# Changes to a minibinder against a TetR family regulator

The target was a TetR family transcriptional regulator from Paracoccaceae.

Target sequence: MTERTSSNPPPNRQEQRSEDTRRRVCDAAVSCLDDMGYSETSIQRVQERAEVSRGALMHQFATKEDLMADTLSRLLAPTRTGKSQNAARRNTVARGVSMENDLLSLWSKVVDRPEGRAMVEILVTARTDKKLRDKVEPVLKKYNDDINQDILRVYQSTNGTDEDVVELWAICRVFLRSLHLQERFTSDPEAAQKMISRFAKLVAPHMRRRQPEPDQ

Starting binder: DDDDEEDAEFEEELEELVERLENGDYSSISNIDVYRMMQFTFRFVVSAELSDRFDDAAERWLNR

A model of the two together, with the target as the first chain:
Amino acid sequence: MTERTSSNPPPNRQEQRSEDTRRRVCDAAVSCLDDMGYSETSIQRVQERAEVSRGALMHQFATKEDLMADTLSRLLAPTRTGKSQNAARRNTVARGVSMENDLLSLWSKVVDRPEGRAMVEILVTARTDKKLRDKVEPVLKKYNDDINQDILRVYQSTNGTDEDVVELWAICRVFLRSLHLQERFTSDPEAAQKMISRFAKLVAPHMRRRQPEPDQ
Amino acid sequence: DDDDEEDAEFEEELEELVERLENGDYSSISNIDVYRMMQFTFRFVVSAELSDRFDDAAERWLNR
């Protein structure tokens, strides 16, 4: 006799449809945030842009803050925690041979994107909106823990310690995100890239991508 | 080693996404899925070949 015969769970297909709905809603939230900022982004505007029913959206997210925290969590790309604490060193370095190339690439592929601008909208609002802040704080803590371990897989200090690399990369992320604050106050379309190239020269003496060990 | 296994799992996941992007199988892919992988190429070790394929495929996806 089995104590639990409710073993016919809903198909994974229903969970996939729910997750697909969440992805569409989060994509729409990003688009709304980039277009009109946090305060003008309402649940209704997100629902309309996602082309989902109000009921489906409200089933997934009870409040605007819940939606924004979930959106931020997806934008920060959490990794599976607890799997590995040691940086992997591989003889293969995927790309980029200079800090300048890496920072310019990070800017163009990650930061200077609707997703990157939407992330900044959420973070800035969380400074003064306690309801939002309470929802995003655990997301940010997990991200900081994840990223601090992840970057050590790829980077090492030139003359210092792993802690120096972690701190310096935190500075790099803050610097890159802050560039969005200046876009509307410069007529130079390459102002961000010029600042990044100059900043990279300050950073490059202190860290580099990990390299394979040479043969004896 | 857990680090080697995790990098291998990520590279496999990335290759699967890249193949779907290259084949034009867009119906099951969201912008956040691609954005997540863009970030991971700075956080995990991946081969230069796969990284270059992803850059090309992702750019076409995002500009579609």

All structures and binding outcomes here were predicted by computer, and none was measured.

## Step 1: I32N

Binder Ile32, early in helix 2, lay against target Cys26, Asp27 and Arg74, its backbone hydrogen-bonded to Asp27. Bearing I32N, the binder was predicted to bind far less strongly. No reliable complex emerged, probably because a small polar amide replaced hydrophobic packing. The starting design remained the template, the best design so far and the basis for the next change.

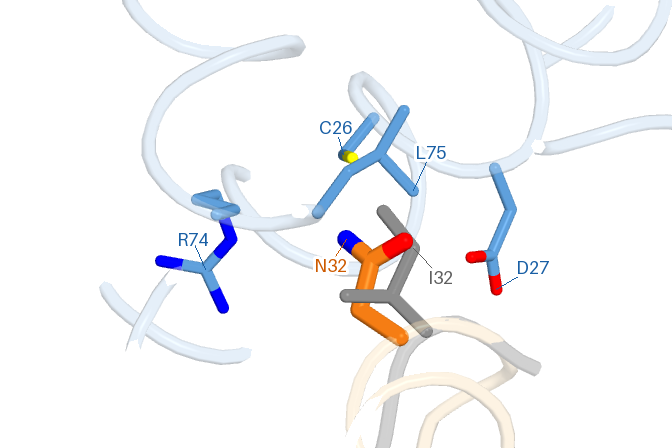
I32N beside target Cys26, Asp27 and Arg74, with the old side chain gray, the new one orange and target residues blue. In every panel, a dashed line is a polar contact in that particular model; a bond that most other predictions lack is treated as absent in the text.

## Step 2: Y35F/R43K

On binder helix 2, Tyr35 touched target Leu75, Val110, Arg113 and Glu115 and hydrogen-bonded to the Val110 backbone. Binder Arg43 met Ile147, paired with Asp150 and bonded to the backbone of Leu76 and Ala77. Y35F/R43K was classed as strongly affinity-reducing in the prediction. The binder could not be placed confidently. Losing either the hydroxyl or the guanidinium group could have cost hydrogen bonds.

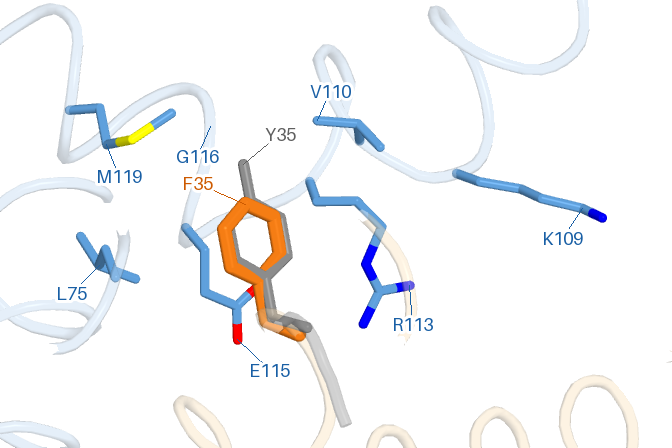
Y35F among target Leu75, Val110, Arg113 and Glu115.

## Step 3: D33T/V46H

Binder Asp33, on helix 2, formed a salt bridge with target Arg23, while loop residue Val46 grazed target Thr92, Val93 and Ala94. With D33T/V46H, modelled binding was looser than the template's. The geometry was uncertain, so the lost charge and the bulkier, more polar histidine were both possible causes.

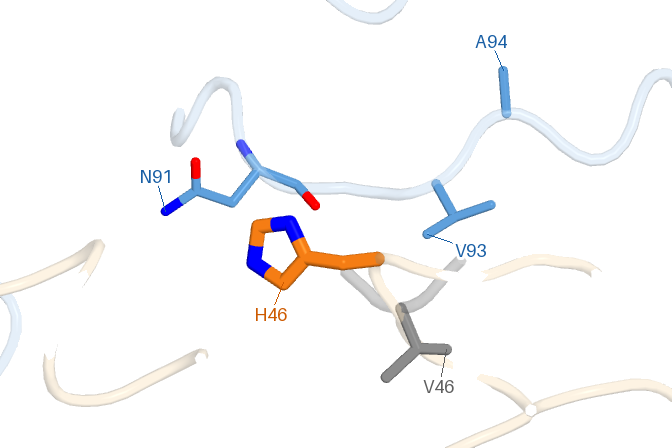
V46H near target Asn91, Val93 and Ala94.

## Step 4: M38L/D55E

Met38 on binder helix 2 rested on target Lys109, and Asp55 on helix 3 formed salt bridges with Lys109 and Arg95. The computed effect of M38L/D55E on affinity was detrimental. No dependable binding mode was found. Both changes preserved chemical character, suggesting that side-chain shape or reach mattered around Lys109.

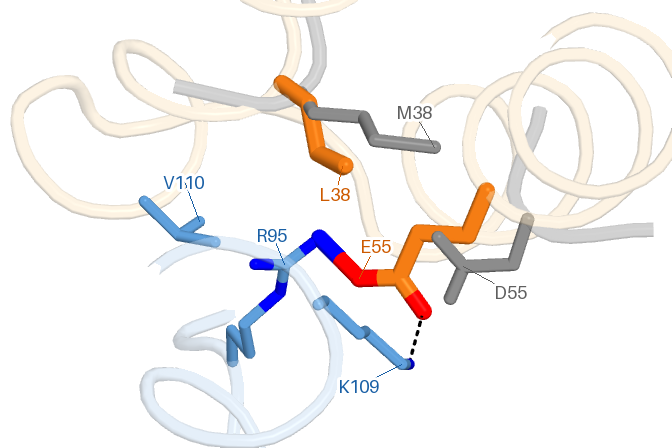
M38L and D55E with target Arg95, Lys109 and Val110.

## Step 5: N31D/V45P

Binder Asn31, at the start of helix 2, bonded through its backbone to target Asp27. Val45, in the loop after that helix, touched target Arg90 and Thr92. In this binder, N31D/V45P boosted predicted binding, and the pair entered the template.

Asp31 kept the backbone bond despite like charges on target Asp27 and Glu115, and Pro45 met target Ala87. Binder Glu13, Phe42 and Phe44 gained contacts with Arg80, Arg95 and Asp150 respectively, although Glu6 lost its bridge to target Arg153. Proline may have stiffened the loop favorably, but neither change was tested alone.

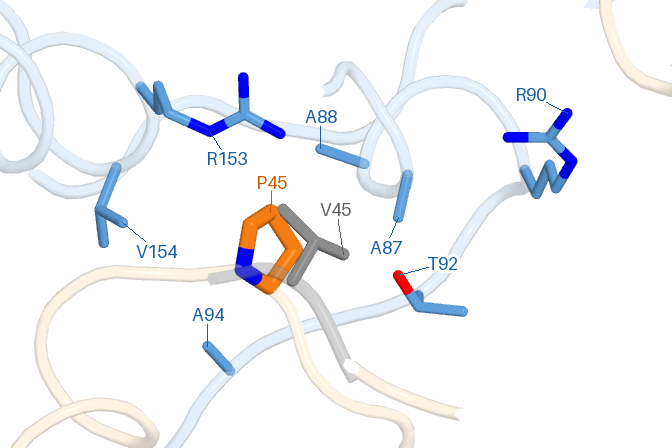
V45P with target Ala87, Arg90, Thr92 and Arg153.

## Step 6: L62R

Leu62, on binder helix 3, leaned on Arg113 in a target loop. There was reason to expect stronger binding with L62R, and it was carried forward. Arg62 still lay against Arg113, placing like charges together, so the local contacts did not explain the gain. Farther away, binder Glu6 gained contact with target Lys83 and binder Asp7 a bridge to Arg153, which may have helped.

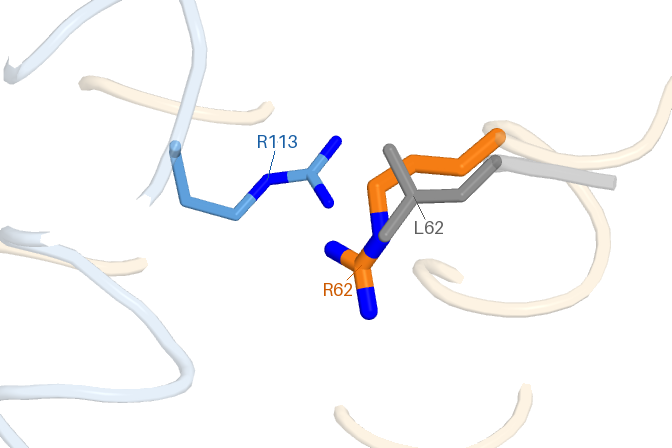
L62R next to target Arg113.

## Step 7: E16H/D55R

Glu16 on binder helix 1 paired with target Arg80, and Asp55 on helix 3 with target Arg95 and Lys109. Carrying E16H/D55R, the binder was predicted to bind much less strongly. His16 made no lasting contact, and Arg55 merely rested against Lys109. The likely cost was losing salt bridges at both sites while bringing positive charge to a basic patch.

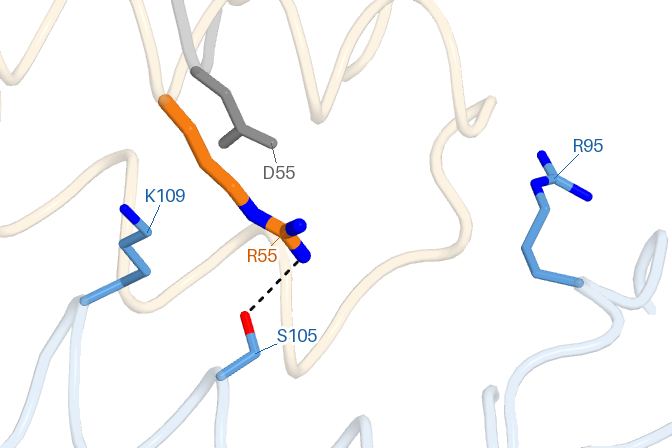
D55R with target Arg95, Ser105 and Lys109.

## Step 8: D4S

Asp4, in the binder's N-terminal loop, formed a salt bridge with target Arg90. D4S came out roughly affinity-neutral in the prediction and was not kept. Ser4 found no stable partner, binder Glu6 left target Lys83, and binder Pro45 reached Thr92. The bridge may have been worth little, or the shifts may have cancelled out.

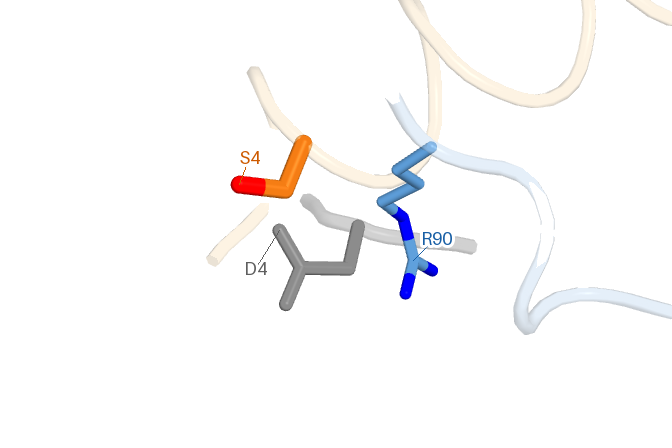
D4S near target Arg90.

## Step 9: Y35A/F40L

On binder helix 2, Tyr35 contacted target Leu75, Val110 and Glu115, while Phe40 covered the target loop at Ala77, Pro78 and Thr79. As for Y35A/F40L, modelled binding was tighter, and this became the template.

Ala35 retained only Glu115, giving up the hydrogen bond to Val110, and Leu40 only Thr79. Binder Gln39 lost its bond to the Leu75 backbone, while binder Glu13 gained one to Thr79. The contacts alone did not explain the improvement; perhaps smaller side chains let the helix settle better. The result also cast suspicion on R43K in step 2, without isolating it.

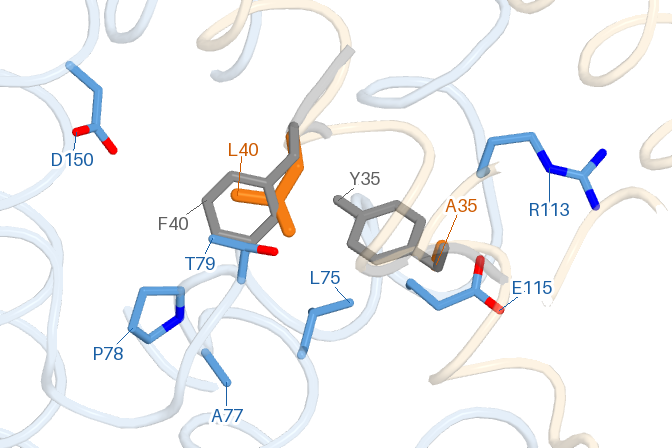
Y35A and F40L with target Leu75, Ala77, Pro78, Thr79 and Glu115.

## Step 10: D3L/F10L

Asp3, in the binder's N-terminal loop, touched target Asn86, and Phe10 on helix 1 sat on target Thr79. The expected effect of D3L/F10L on affinity was unfavorable. Leu3 bonded through its backbone to target Arg153, and Leu10 stayed on Thr79. Binder Glu13 lost its hydrogen bond to Thr79, which may have outweighed new packing elsewhere.

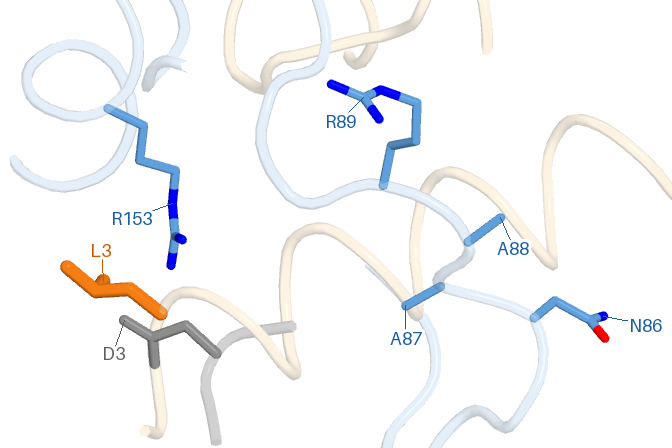
D3L with target Asn86, Ala87, Ala88 and Arg153.

## Step 11: D3V/D7A

Binder Asp3 again started beside target Asn86, and Asp7 on helix 1 paired with target Arg153. In this binder, D3V/D7A improved predicted binding, and both changes joined the template.

Val3 nestled against target Ala87, Ala88 and Arg89. Ala7 only brushed Arg153, but binder Asp4 took over the salt bridge, and binder Glu16 paired with Arg80. Valine plausibly suited the alanine-rich loop while a neighboring acid made up for Asp7, though the credit could not be divided.

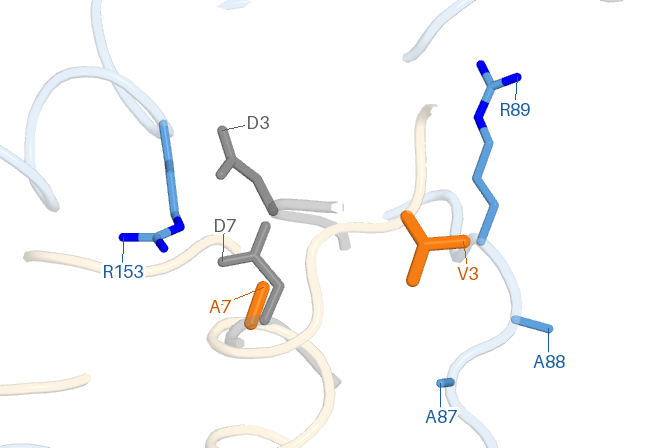
D3V and D7A with target Ala87, Ala88, Arg89 and Arg153, the old binder superposed on the new pose.

## Step 12: E12S/R43F

Glu12 on binder helix 1 hydrogen-bonded to target Ser84, and Arg43 on helix 2 engaged target Ile147 and Asp150. With E12S/R43F, the binder was expected to bind less strongly. Ser12 had no persistent contact. Phe43 lay against Ile147, Asp150 and Ile151 but could not form the salt bridge. Added hydrophobic contact apparently did not repay the lost polar interactions.

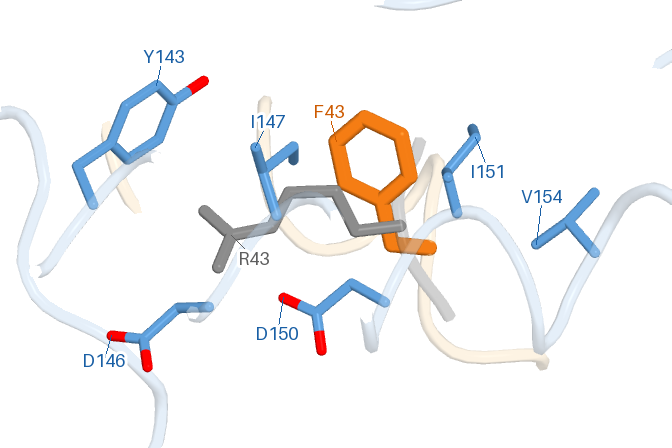
R43F among target Tyr143, Ile147, Asp150 and Ile151.

## Step 13: I32Q

Binder Ile32 now sat against Cys26, Val30, Arg74 and Leu75 on the target's helices. The prediction marked I32Q as affinity-reducing. Gln32 kept Cys26, Val30 and the backbone bond to Asp27, and added a hydrogen bond to the target's Thr71 backbone, but lost Arg74 and Leu75. As with asparagine, an amide seemed a poor match for this largely nonpolar site.

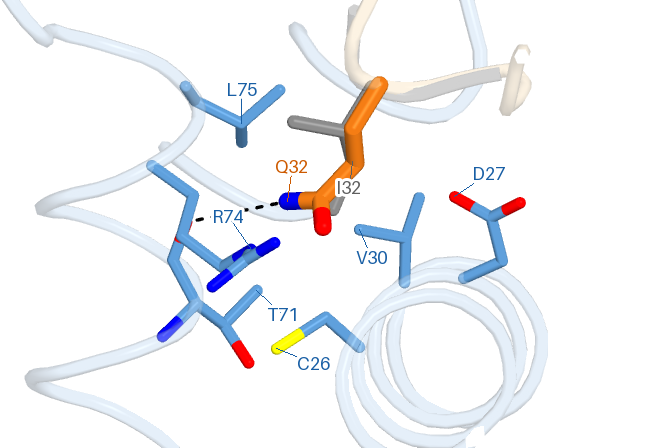
I32Q with target Cys26, Val30, Thr71, Arg74 and Leu75.

## Step 14: E12M/P45V

Binder Glu12 bonded to target Ser84, and Pro45, in the loop after helix 2, touched target Thr92 and Arg153. With E12M/P45V, modelled binding was far looser. The binder shifted: Met12 met target Ala87, Val45 only skimmed the surface, and binder Val3 and Glu9 lost loop contacts. Removing proline's rigidity, the Ser84 bond or both may have unseated it.

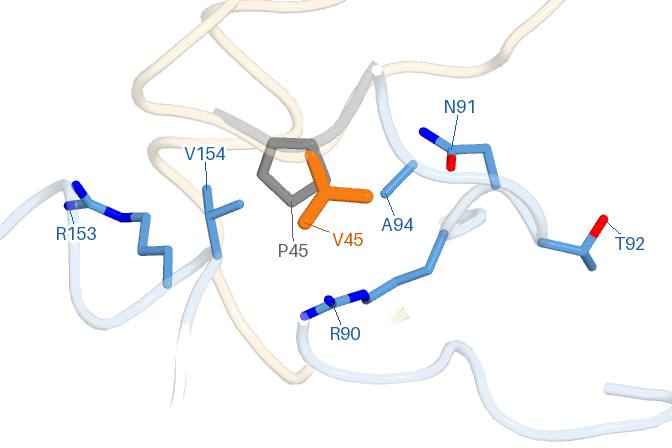
P45V near target Arg90, Thr92, Ala94 and Arg153.

## Step 15: D2E/D33V

Asp2, near the binder's N terminus, lightly touched target Arg89, and Asp33 on helix 2 by now only grazed target Arg23. The computed effect of D2E/D33V on affinity was severely detrimental. Neither new residue held a contact, while binder Val3 lost Arg89 and binder Glu9 lost Lys83. The faint original contacts did not explain so large a drop, although step 3 also hinted that a β-branched residue was a poor replacement for Asp33.

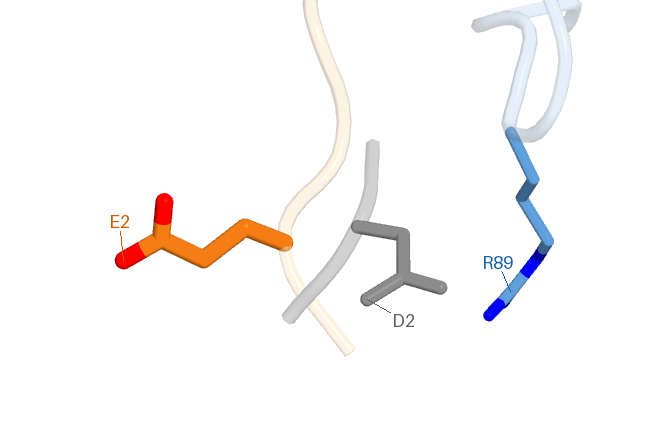
D2E near target Arg89.

## Step 16: E13Y/L40W

Glu13 on binder helix 1 hydrogen-bonded to target Thr79 and held Arg80 by both backbone and charge. Binder Leu40 lay at the edge of Ala77, Pro78 and Thr79. In this binder, E13Y/L40W reduced predicted binding. Tyr13 kept only packing against Arg80, while Trp40 covered Pro78 and Thr79 and bonded to the Ala77 backbone. Losing glutamate's polar bonds may have outweighed those gains, or the added bulk may have disturbed the loop.

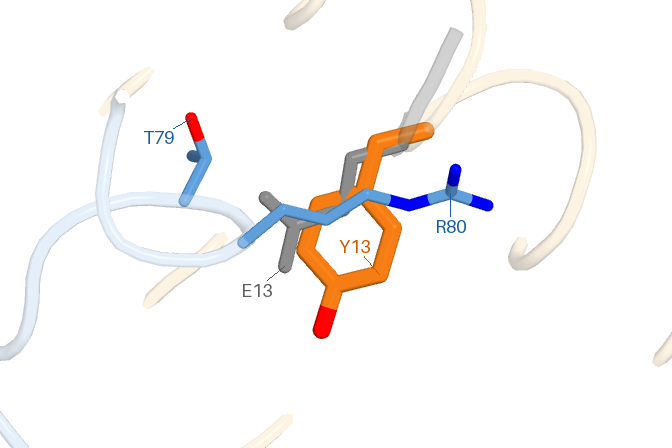
E13Y beside target Thr79 and Arg80.

## The resulting design

The best design was the template from step 11, carrying D3V/D7A/N31D/Y35A/F40L/V45P/L62R. It was predicted to bind far better than the start, with a confidently modelled interface.

Final sequence: DDVDEEAAEFEEELEELVERLENGDYSSISDIDVARMMQLTFRFPVSAELSDRFDDAAERWRNR

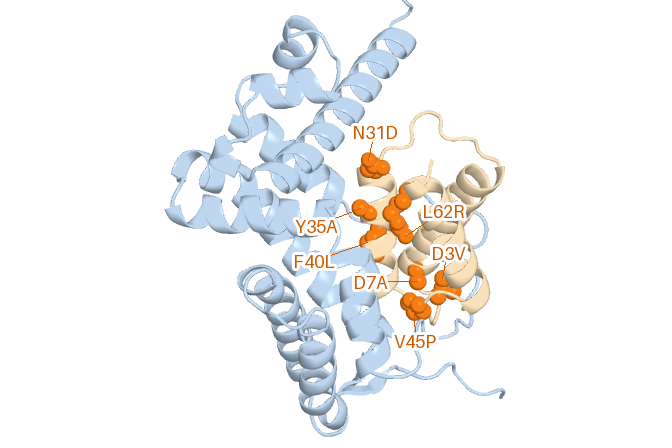
The final complex, with the target pale blue, the binder pale orange and side chains differing from the start as orange spheres.

## What this target wants from a binder

Along binder helix 2, the predictions favored hydrophobic isoleucine at 32, against target Cys26, Val30 and Leu75; both amides tried there did worse as single changes. Most other preferences came from paired changes and were less certain. They pointed to arginine at 43 for target Asp150, smaller side chains at 35 and 40 together, and proline at 45 alongside Asp31. Binder Met38 and Phe42 supplied packing around target Lys109 and Val110.

Around this core, the favored designs offered acids to the target's basic residues: Glu13 and Glu16 to Arg80, Asp55 to Arg95 and Lys109, and Asp4 and Glu6 to Arg153. Binder Glu9 and Glu12 hydrogen-bonded around target Ser84, and Val3 gave the adjoining loop a nonpolar partner. Arginine was preferred to leucine at 62, for unclear reasons.

The predictions argued against polar residues at 32, threonine or valine at 33, charge reversal at 55, and trading the charged side chains at 12, 13 and 43 for uncharged ones, even where new packing appeared.